User: One R stands out on a helix of this target, a positive charge in a site rich in D and E. The target is a NifU-like protein from unclassified Verrucomicrobiota, and the binder is a nanobody. Both chains are numbered sequentially from their first residue.
Target sequence: MELDELYQDLILDHFKHPRHRQELSDGEVLVDEENPTCGDHIRLTARVENGRIQDVRYDGKGCAISTASASMMAERLIGMPVAEARKLIGEFIGLIRGEKESAPADFGDLAALEGVKQYPMRVKCATMAWHAAEKALGKLGV
Starting nanobody: QVQLQESGGGLVQAGGSLRLSCAASGNIYALEIMGWYRQAPGKEREFVAAIARPGISRYADSVKGRFTISRDNAKNTVYLQMNSLKPEDTAVYYCASLRGSYWGQGTQVTVSS

Co-folded model of the target and the binder:
């Protein structure tokens, strides 16, 4: 289908041009996550002000799926109210684990990763950055 | 909620050009992946082109090399530049938000021989 090819192009774009992959912020909450099966790894810092995510930065190494997922996560969460971010994180992880039949209309670029649910070996690649974000919000007490 | 409004259709001679516009408003994430479909009389609606970001686009084989989809995110507008038009391109053209199944009302393009 034409959308499947477009989604593959989107994943490739995020992999080749990761958004917000940069030097971590000093003095902010730090989360370190890894996928022990394949050695994918992310470190993430986040800052929340007035109930909104003001900054997310990450580094690490991973496959195209984990890199694109981290890029999409950071691009989507920055600026978002924390309550909405927690809901989105849960919905995204649920989608990738096959707990939802299809991506909602307001997933935008995130829908490109929906197909990962067909490949159990790739599920952890796609969710690692989102678990890191969830942990960061937990550490912030929000 | 998404609202889509097409414009720019009309009557054009074979070999000519038209540029369609789609003004979009609503949920910005529902608008991230946009496209154009068309429906000729007595036929099913068919895919023409889709765009996610500048440089990330796909086209139906029948329009490759002749049509170009583009977008201006500052204006929330998607464009379809149609060149080298053929009578077979005659159809109602619909702008669509491809994630939310939102559709515009359509704009008529008629290519005379």
């Amino acid at each position: 289908m034409e959308l499947d090819e477009l989604y593959q192009d989107l994943i490739l774009d995020h992999f080749k041009h990761p958004r917000h992959r940069q030097e971590l912020s000093d003095g902010e909450v730090l989360v370190d996550e890894e996928n022990p099966t394949c050695g994918d790894h992310i470190r993430l810092t986040a800052r929340v002000e007035n109930g909104r995510i003001q900054d997310v930065r990450y580094d690490g190494k991973g496959c195209a799926i984990s890199t694109a997922s981290a890029s999409m996560m950071a691009e989507r969460l920055i600026g978002m109210p924390v309550a909405e971010a927690r809901k989105l994180i849960g919905e995204f992880i649920g989608l990738i684990r096959g707990e939802k039949e299809s991506a909602p209309a307001d997933f935008g670029d995130l829908a490109a990763l929906e197909g990962v649910k067909q490949y159990p070996m790739r599920v952890k690649c796609a969710t690692m950055a989102w678990h890191a974000a969830e942990k960061a919000l937990g550490k912030l007490g929000v | 909620q998404v609202q889509l409004q097409e414009s720019g259709g009309g009557l054009v001679q074979a070999g000519g050009s038209l540029r369609l516009s789609c003004a979009a408003s609503g949920n910005i994430y529902a608008l991230e992946i946009m496209g154009w479909y068309r429906q000729a009389p007595g036929k099913e609606r068919e895919f023409v082109a889709a765009i996610a970001r500048p440089g990330i686009s796909r086209y139906a084989d029948s329009v490759k090399g002749r049509f170009t989809i583009s977008r201006d995110n500052a204006k929330n507008t998607v464009y379809l530049q149609m060149n080298s038009l053929k009578p077979e391109d005659t159809a109602v053209y619909y702008c669509a938000s491809l994630r939310g199944s939102y559709w515009g009302q359509g704009t008529q393009v008629t290519v005379s021989s």
What does the nanobody do around that R?

Model: That residue is the target's R76, and the binder's Y29, in CDR1, rests against it and D106. Nearby acids include E5, D9, D13, E75, D109 and E114. In CDR2, the binder's R58 forms salt bridges with E5 and D9, while I56 sits against D9, L10 and D13. In CDR3, L98 meets L3. NifU-like proteins are generally linked to iron-sulfur cluster assembly. The structures are computed, not measured, and each effect described here is read from how a structure prediction model scores the interface.

User: Start with Y29H+I56P. Y29 touches R76 and D106, and I56 touches D9, L10 and D13. What happens?

Model: The candidate comes out behind in the prediction, so the parent sequence stays. H29 still meets R76 and D106 and adds a hydrogen bond to R76, but P56 keeps only D9. The binder's R53 also loses its salt bridges with E75 and D109. P is smaller than I, which may explain the thinner contact at 56, though the two mutations are not separated.

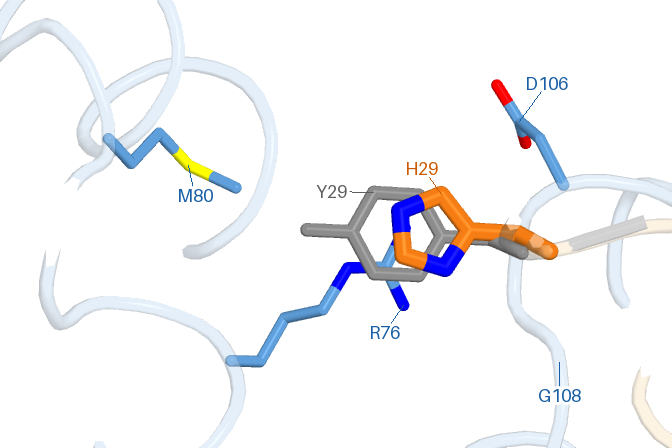
Close-up of Y29H, with the old side chain in gray, the new one in orange and the target's R76, M80, D106 and G108 in blue. These views use one predicted model apiece and draw its polar contacts as dashes; the text follows the consensus of the predictions, so the two can differ.

User: Next is Y59G+L98I. What do those residues do beforehand?

Model: Y59, in CDR2, has no steady contact with the target; L98, in CDR3, rests on L3. Predicted affinity rises with this pair, and the candidate becomes the parent sequence. I98 still rests on L3, G59 only brushes E2, and R99 loses a hydrogen bond to the backbone of A103. The contacts don't account for the gain.

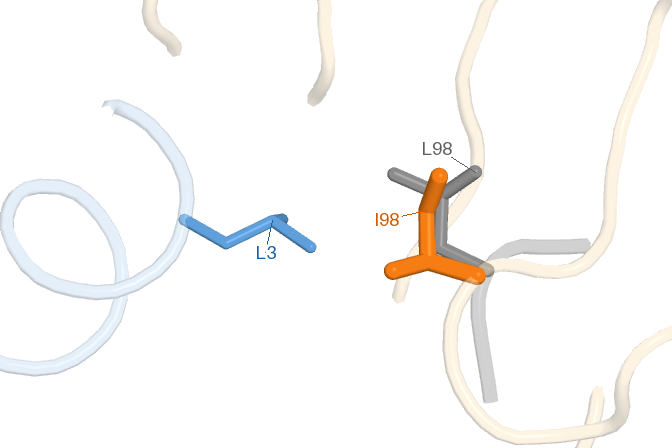
Close-up of L98I beside the target's L3.

User: Now E32Y+R99D. In the parent sequence, E32 in CDR1 touches G108, hydrogen-bonds to the backbone of D109 and puts its negative charge near that acid. R99 in CDR3 has a salt bridge with E114.

Model: Predicted affinity falls, and the parent sequence is kept. Y32 touches G108 and D109, while D99 loses the salt bridge and rests on A105 instead. Swapping a positive charge for a negative one near E114 is a likely cost, but E32Y is not tested alone.

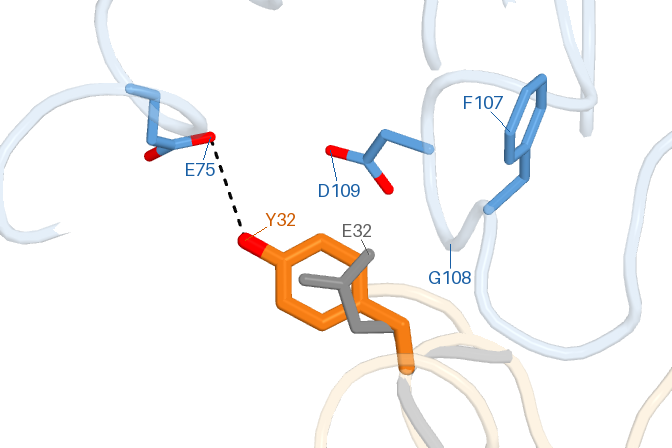
Close-up of E32Y, with the target's E75, F107, G108 and D109.

User: What about Y29W+A52L+G100E? Y29 touches R76 and D106, A52 in CDR2 touches L10, and G100 in CDR3 touches nothing steadily.

Model: This one falls far behind in the prediction, leaving the parent sequence unchanged. The whole binding pose shifts: W29 has no steady contact, L52 still meets L10, and E100 only grazes A105. The larger side chains at 29 and 52 may not fit the original arrangement, but the three mutations can't be told apart.

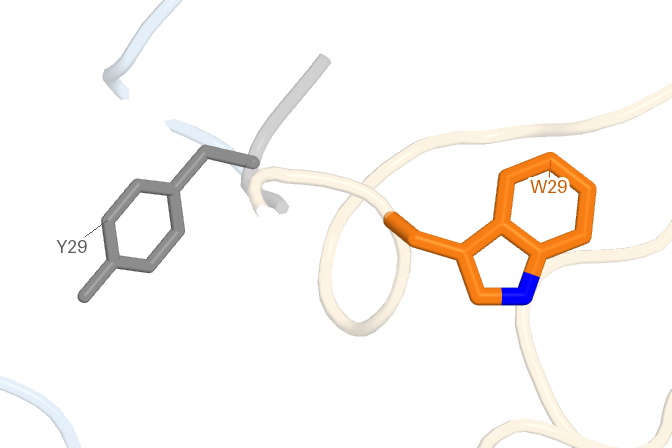
Close-up of Y29W, the old binder laid onto the new pose, with no target residue close enough to be drawn.

User: Try A30Y+I98Y. A30, in CDR1, lies lightly against A105 and D106; I98 rests on L3.

Model: The candidate comes out behind, and the parent sequence remains. Y98 leaves L3 for Y7 and A111. The backbone at Y30 gains a hydrogen bond with G108, while E32 loses its bond to the backbone of D109. Y is much bulkier than I, which may be why 98 moves off L3.

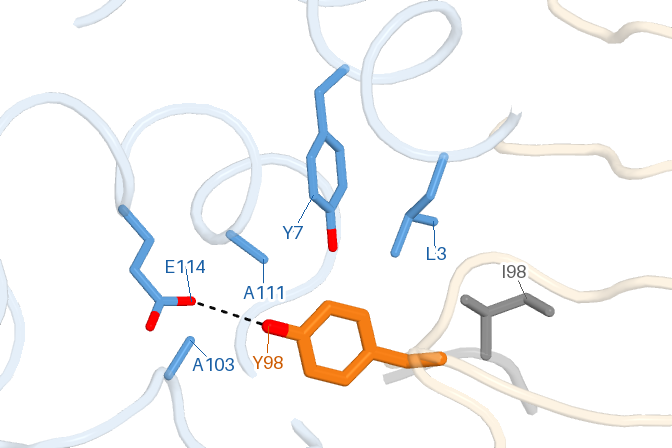
Close-up of I98Y, with the target's L3, Y7, A103, A111 and E114.

User: And I56L+R99F? The parent sequence has I56 against D9, L10 and D13, and R99 paired with E114.

Model: Predicted affinity falls sharply, so nothing carries forward. L56 keeps D9 and L10 but not D13. F99 gathers Y7, G108 and A111, yet it has no charge to pair with E114, a plausible part of the loss. I33 also lets go of Y7, and R53 loses its salt bridge with E75.

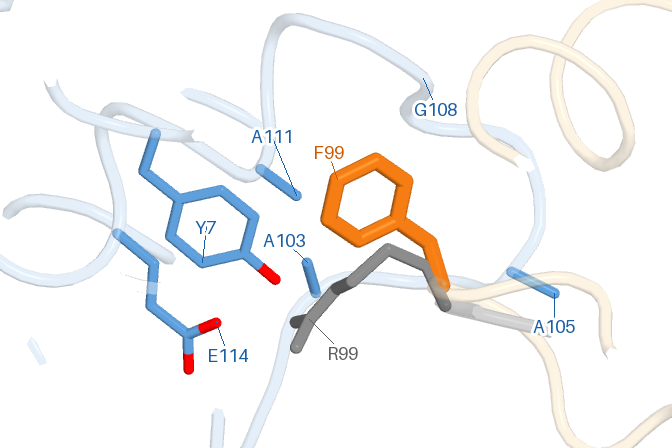
Close-up of R99F, with the target's Y7, A103, A105, G108, A111 and E114.

User: Does I56L behave differently beside S57T? S57, also in CDR2, just reaches L6 and D9.

Model: I56 begins with D9, L10 and D13, and L56 keeps all three. Even so, the candidate comes out behind in the prediction, and the parent sequence holds. T57 still brushes L6 but no longer D9. That is a small change, and the contacts don't really explain the result.

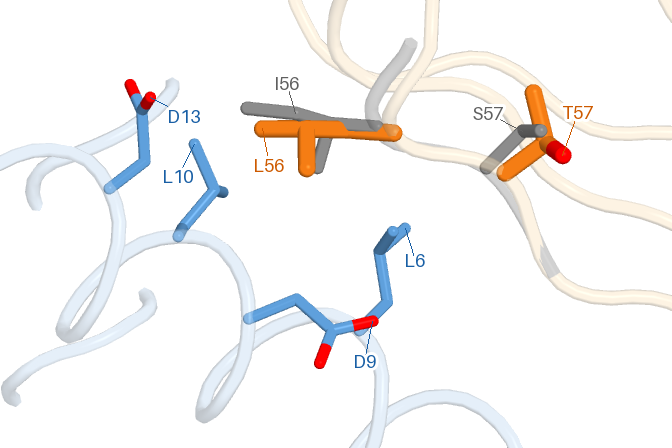
Close-up of I56L and S57T, with the target's L6, D9, L10 and D13.

User: Take E32Y again, now with I98P. E32 touches G108 and bonds to the backbone of D109, close to that residue's like charge; I98 rests on L3.

Model: Here the candidate comes out ahead and becomes the parent sequence. Y32 reaches L10, G108 and D109, P98 stays on L3, and I33 and I56 both gain L6. R53 gives up its salt bridges with E75 and D109. Removing a negative charge beside D109 may help, though I98P shares any credit.

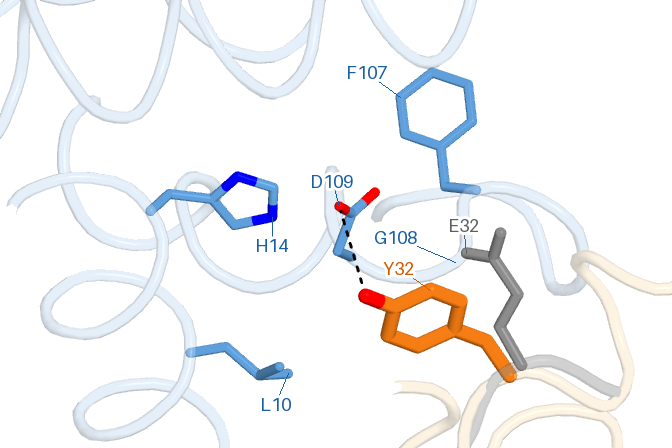
Close-up of E32Y, with the target's L10, H14, F107, G108 and D109.

User: On that parent sequence, consider Y29H+A30V+G100Q. What is there to lose?

Model: Y29 touches R76 and D106, and its backbone hydrogen-bonds with G108. A30 touches D106, and G100 barely reaches A105. The candidate lands far behind in the prediction, so the parent sequence stands. H29 loses steady contact altogether, V30 moves to A105, and Q100 does no more than G100 did. I56 trades L6 and D9 for L10. V is bulkier than A, which may disturb this part of CDR1, but no single mutation can be blamed.

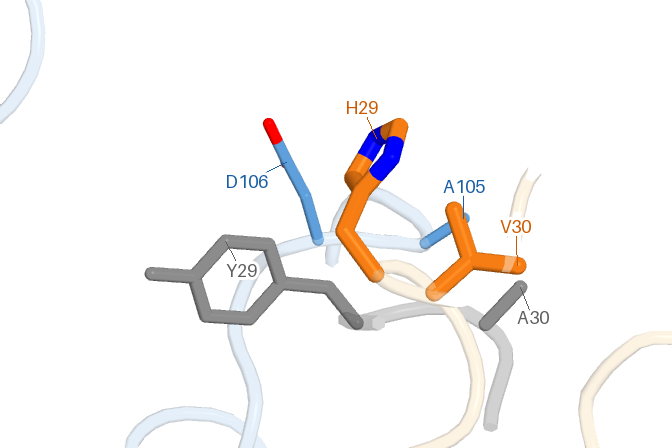
Close-up of Y29H and A30V, the old binder laid onto the new pose, with the target's A105 and D106.

User: Next, R58Y+P98F. R58 touches E5 and L6 and has salt bridges with E5 and D9; P98 rests on L3.

Model: Predicted affinity drops by a wide margin, and the parent sequence is retained. Y58 touches E2 and E5 but has no positive charge for the acids, a likely handicap. F98 leaves L3 for A103, P104, A105 and A111. I33 also loses L6 and Y7, so the damage is not confined to one spot.

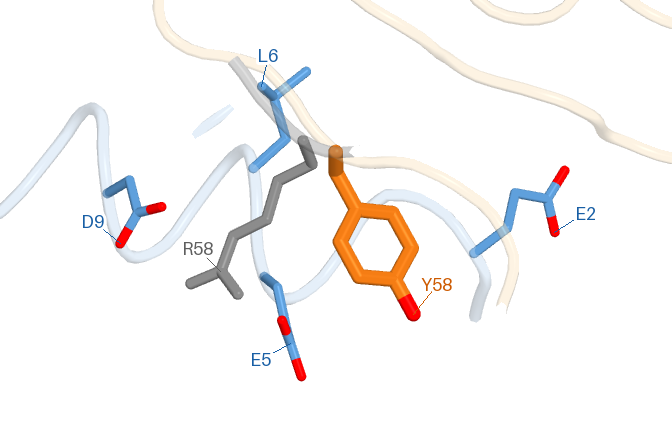
Close-up of R58Y, with the target's E2, E5, L6 and D9.

User: How about a milder change at 58, in Y29Q+R58K? Y29 starts on R76 and D106 with a backbone bond to G108, and R58 has its two salt bridges.

Model: The prediction puts this candidate roughly level, so the parent sequence is not replaced. Q29 keeps R76 and D106 without the backbone bond. K58 still touches E5 and L6 and keeps the salt bridge with D9, though not the one with E5. K carries the same positive charge as R, which probably helps it stand in.

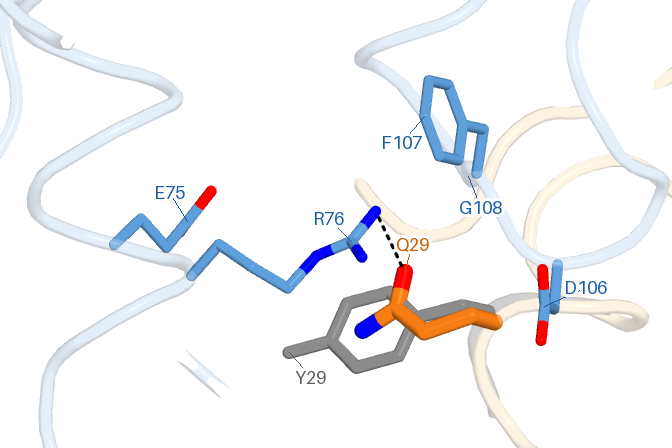
Close-up of Y29Q, with the target's E75, R76, D106, F107 and G108.

User: Now A30S+Y32Q+R99M. A30 touches D106, Y32 touches L10, G108 and D109, and R99 pairs with E114.

Model: Little changes in predicted affinity, and the parent sequence stays. S30 hydrogen-bonds to the backbone of A105. Q32 keeps G108 and bonds to the backbone of D109. M99 gives up E114 and rests on L3. The new polar contacts may offset the lost salt bridge, but the mutations are only seen together.

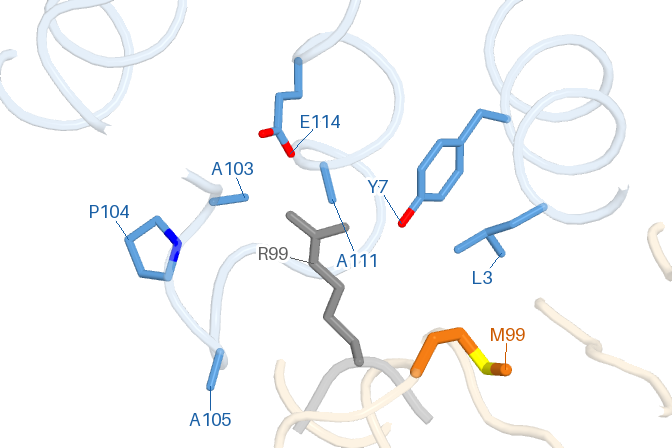
Close-up of R99M, with the target's L3, Y7, A103, P104, A105, A111 and E114.

User: What does Y29F+Y32F+S57R do? Y29 touches R76 and D106, with its backbone bonded to G108; Y32 touches L10, G108 and D109; S57 barely meets L6.

Model: It comes out far behind, and the parent sequence is kept. The pose shifts, F29 loses steady contact, and F32 touches D106 and G108. R57 gains nothing beyond a light touch on L6. F lacks the polar hydroxyl of Y, which may matter in this charged area, but S57R could also contribute.

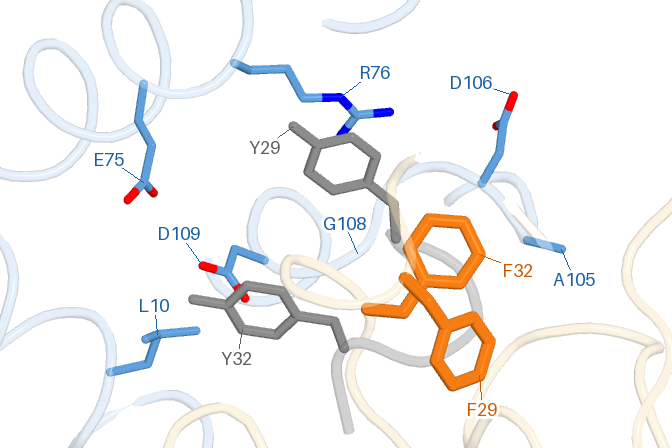
Close-up of Y29F and Y32F, with the target's L10, E75, R76, A105, D106, G108 and D109.

User: And A52D+S57P+R99D? A52 touches L10, S57 grazes L6, and R99 pairs with E114.

Model: Predicted affinity falls steeply, so the parent sequence remains. The model doesn't settle on a trustworthy binding arrangement, which leaves no new contacts to interpret. Two added negative charges suit an acid-rich site poorly and may be part of the problem, with S57P as another possible cause.

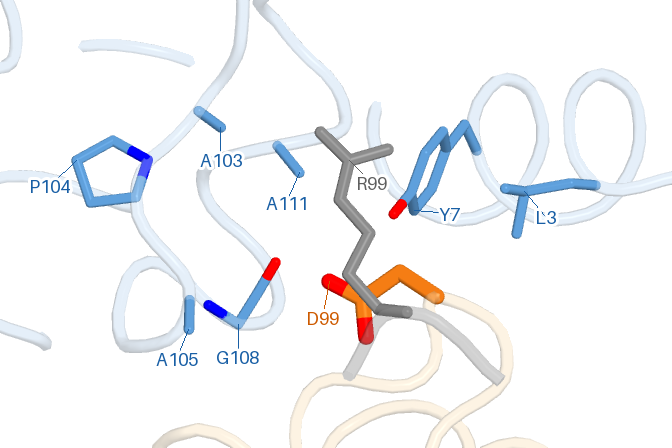
Close-up of R99D, with the target's L3, Y7, A103, P104, A105, G108 and A111.

User: Consider L31F+I56L+S101Y. L31 in CDR1 and S101 in CDR3 have no steady contacts, while I56 touches L6, D9 and D13.

Model: This candidate comes out ahead in the prediction and becomes the parent sequence. Y101 rests on P104 and A105 and hydrogen-bonds to the backbone of A103. L56 touches D9, L10 and D13, and F31 still touches nothing steadily. The larger, aromatic Y101 supplies the clearest new contacts, so it may help, but the gain belongs to the set.

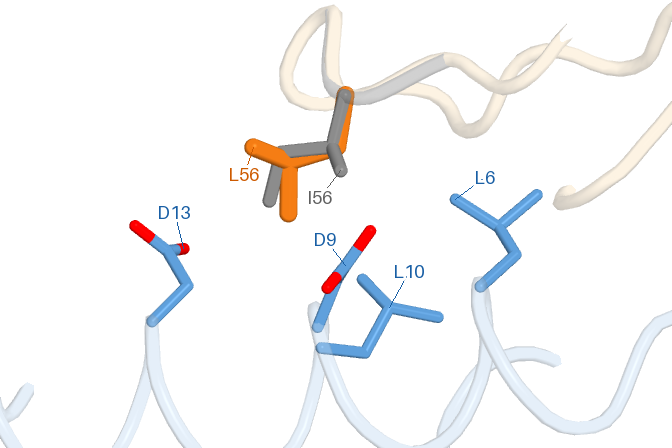
Close-up of I56L, with the target's L6, D9, L10 and D13.

User: What if that Y101 changes, in A30G+Y101R? A30 touches D106, and Y101 has the contacts just described.

Model: The candidate falls far behind, and the parent sequence is unchanged. The pose shifts, and neither G30 nor R101 has a steady contact. R53 regains salt bridges with E75 and D109, but Y32 loses L10 and G108. G has no side chain and R no aromatic ring, which may explain the lost contacts at the two positions.

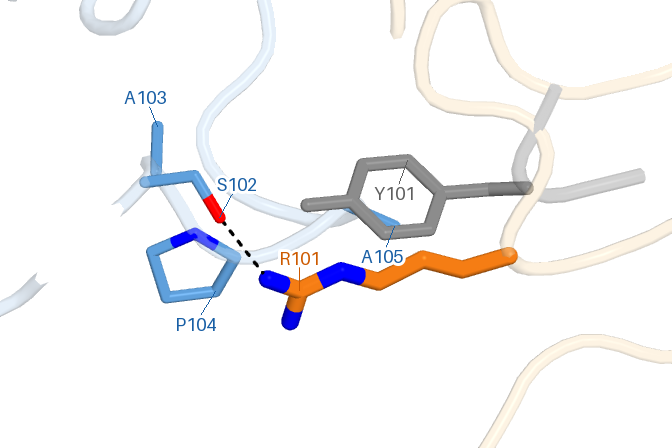
Close-up of Y101R, with the target's S102, A103, P104 and A105.

User: Which design ends up best overall?

Model: The parent sequence that carries L31F, E32Y, I56L, Y59G, L98P and S101Y. Its predicted affinity is far above the starting design's, and its modelled interface is confident. Whether it really binds is unknown.
Final sequence: QVQLQESGGGLVQAGGSLRLSCAASGNIYAFYIMGWYRQAPGKEREFVAAIARPGLSRGADSVKGRFTISRDNAKNTVYLQMNSLKPEDTAVYYCASPRGYYWGQGTQVTVSS

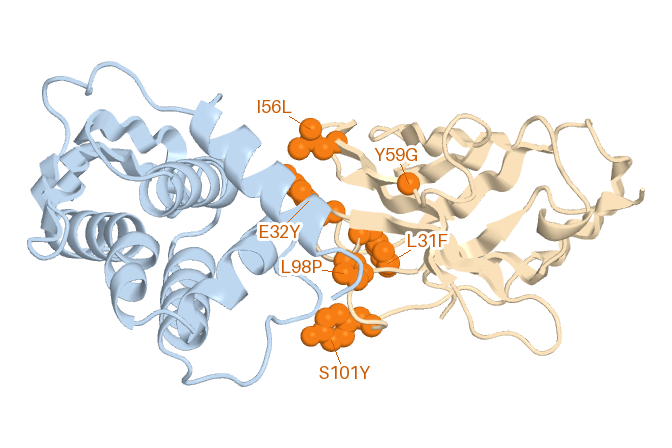
The whole final complex, with the target in pale blue, the binder in pale orange and the side chains that differ from the start as orange spheres.

User: So what does this target want from a binder?

Model: The predictions favor positive charge facing the acids. At 58, R pairs with E5 and D9; K is level alongside Y29Q, while uncharged Y falls far behind alongside P98F. At 99, R pairs with E114. M is tolerated in one combination, but both candidates with D, and the one with F, lose ground.

In CDR1, Y suits 29, against R76 and D106. Q is level in company, while candidates with H, W or F fall behind. Y also suits 32, near L10, G108 and D109, though its first appearance, beside R99D, loses. Position 30 favors a small residue: A works and S is tolerated, but Y, V and G all sit in losing candidates.

Near L10, the predictions favor small A at 52 and a greasy I or L at 56. L56 appears in two losing candidates and one winner, so its own value is unclear. At 98, compact I or P stays on L3, whereas Y and F both leave it. At 101, Y reaches A103, P104 and A105.

What to avoid, as far as grouped mutations can show, is extra negative charge at 52, 99 or 100, bulk at 30 or 98, and replacing S57, since T, R and P there all appear in losing candidates.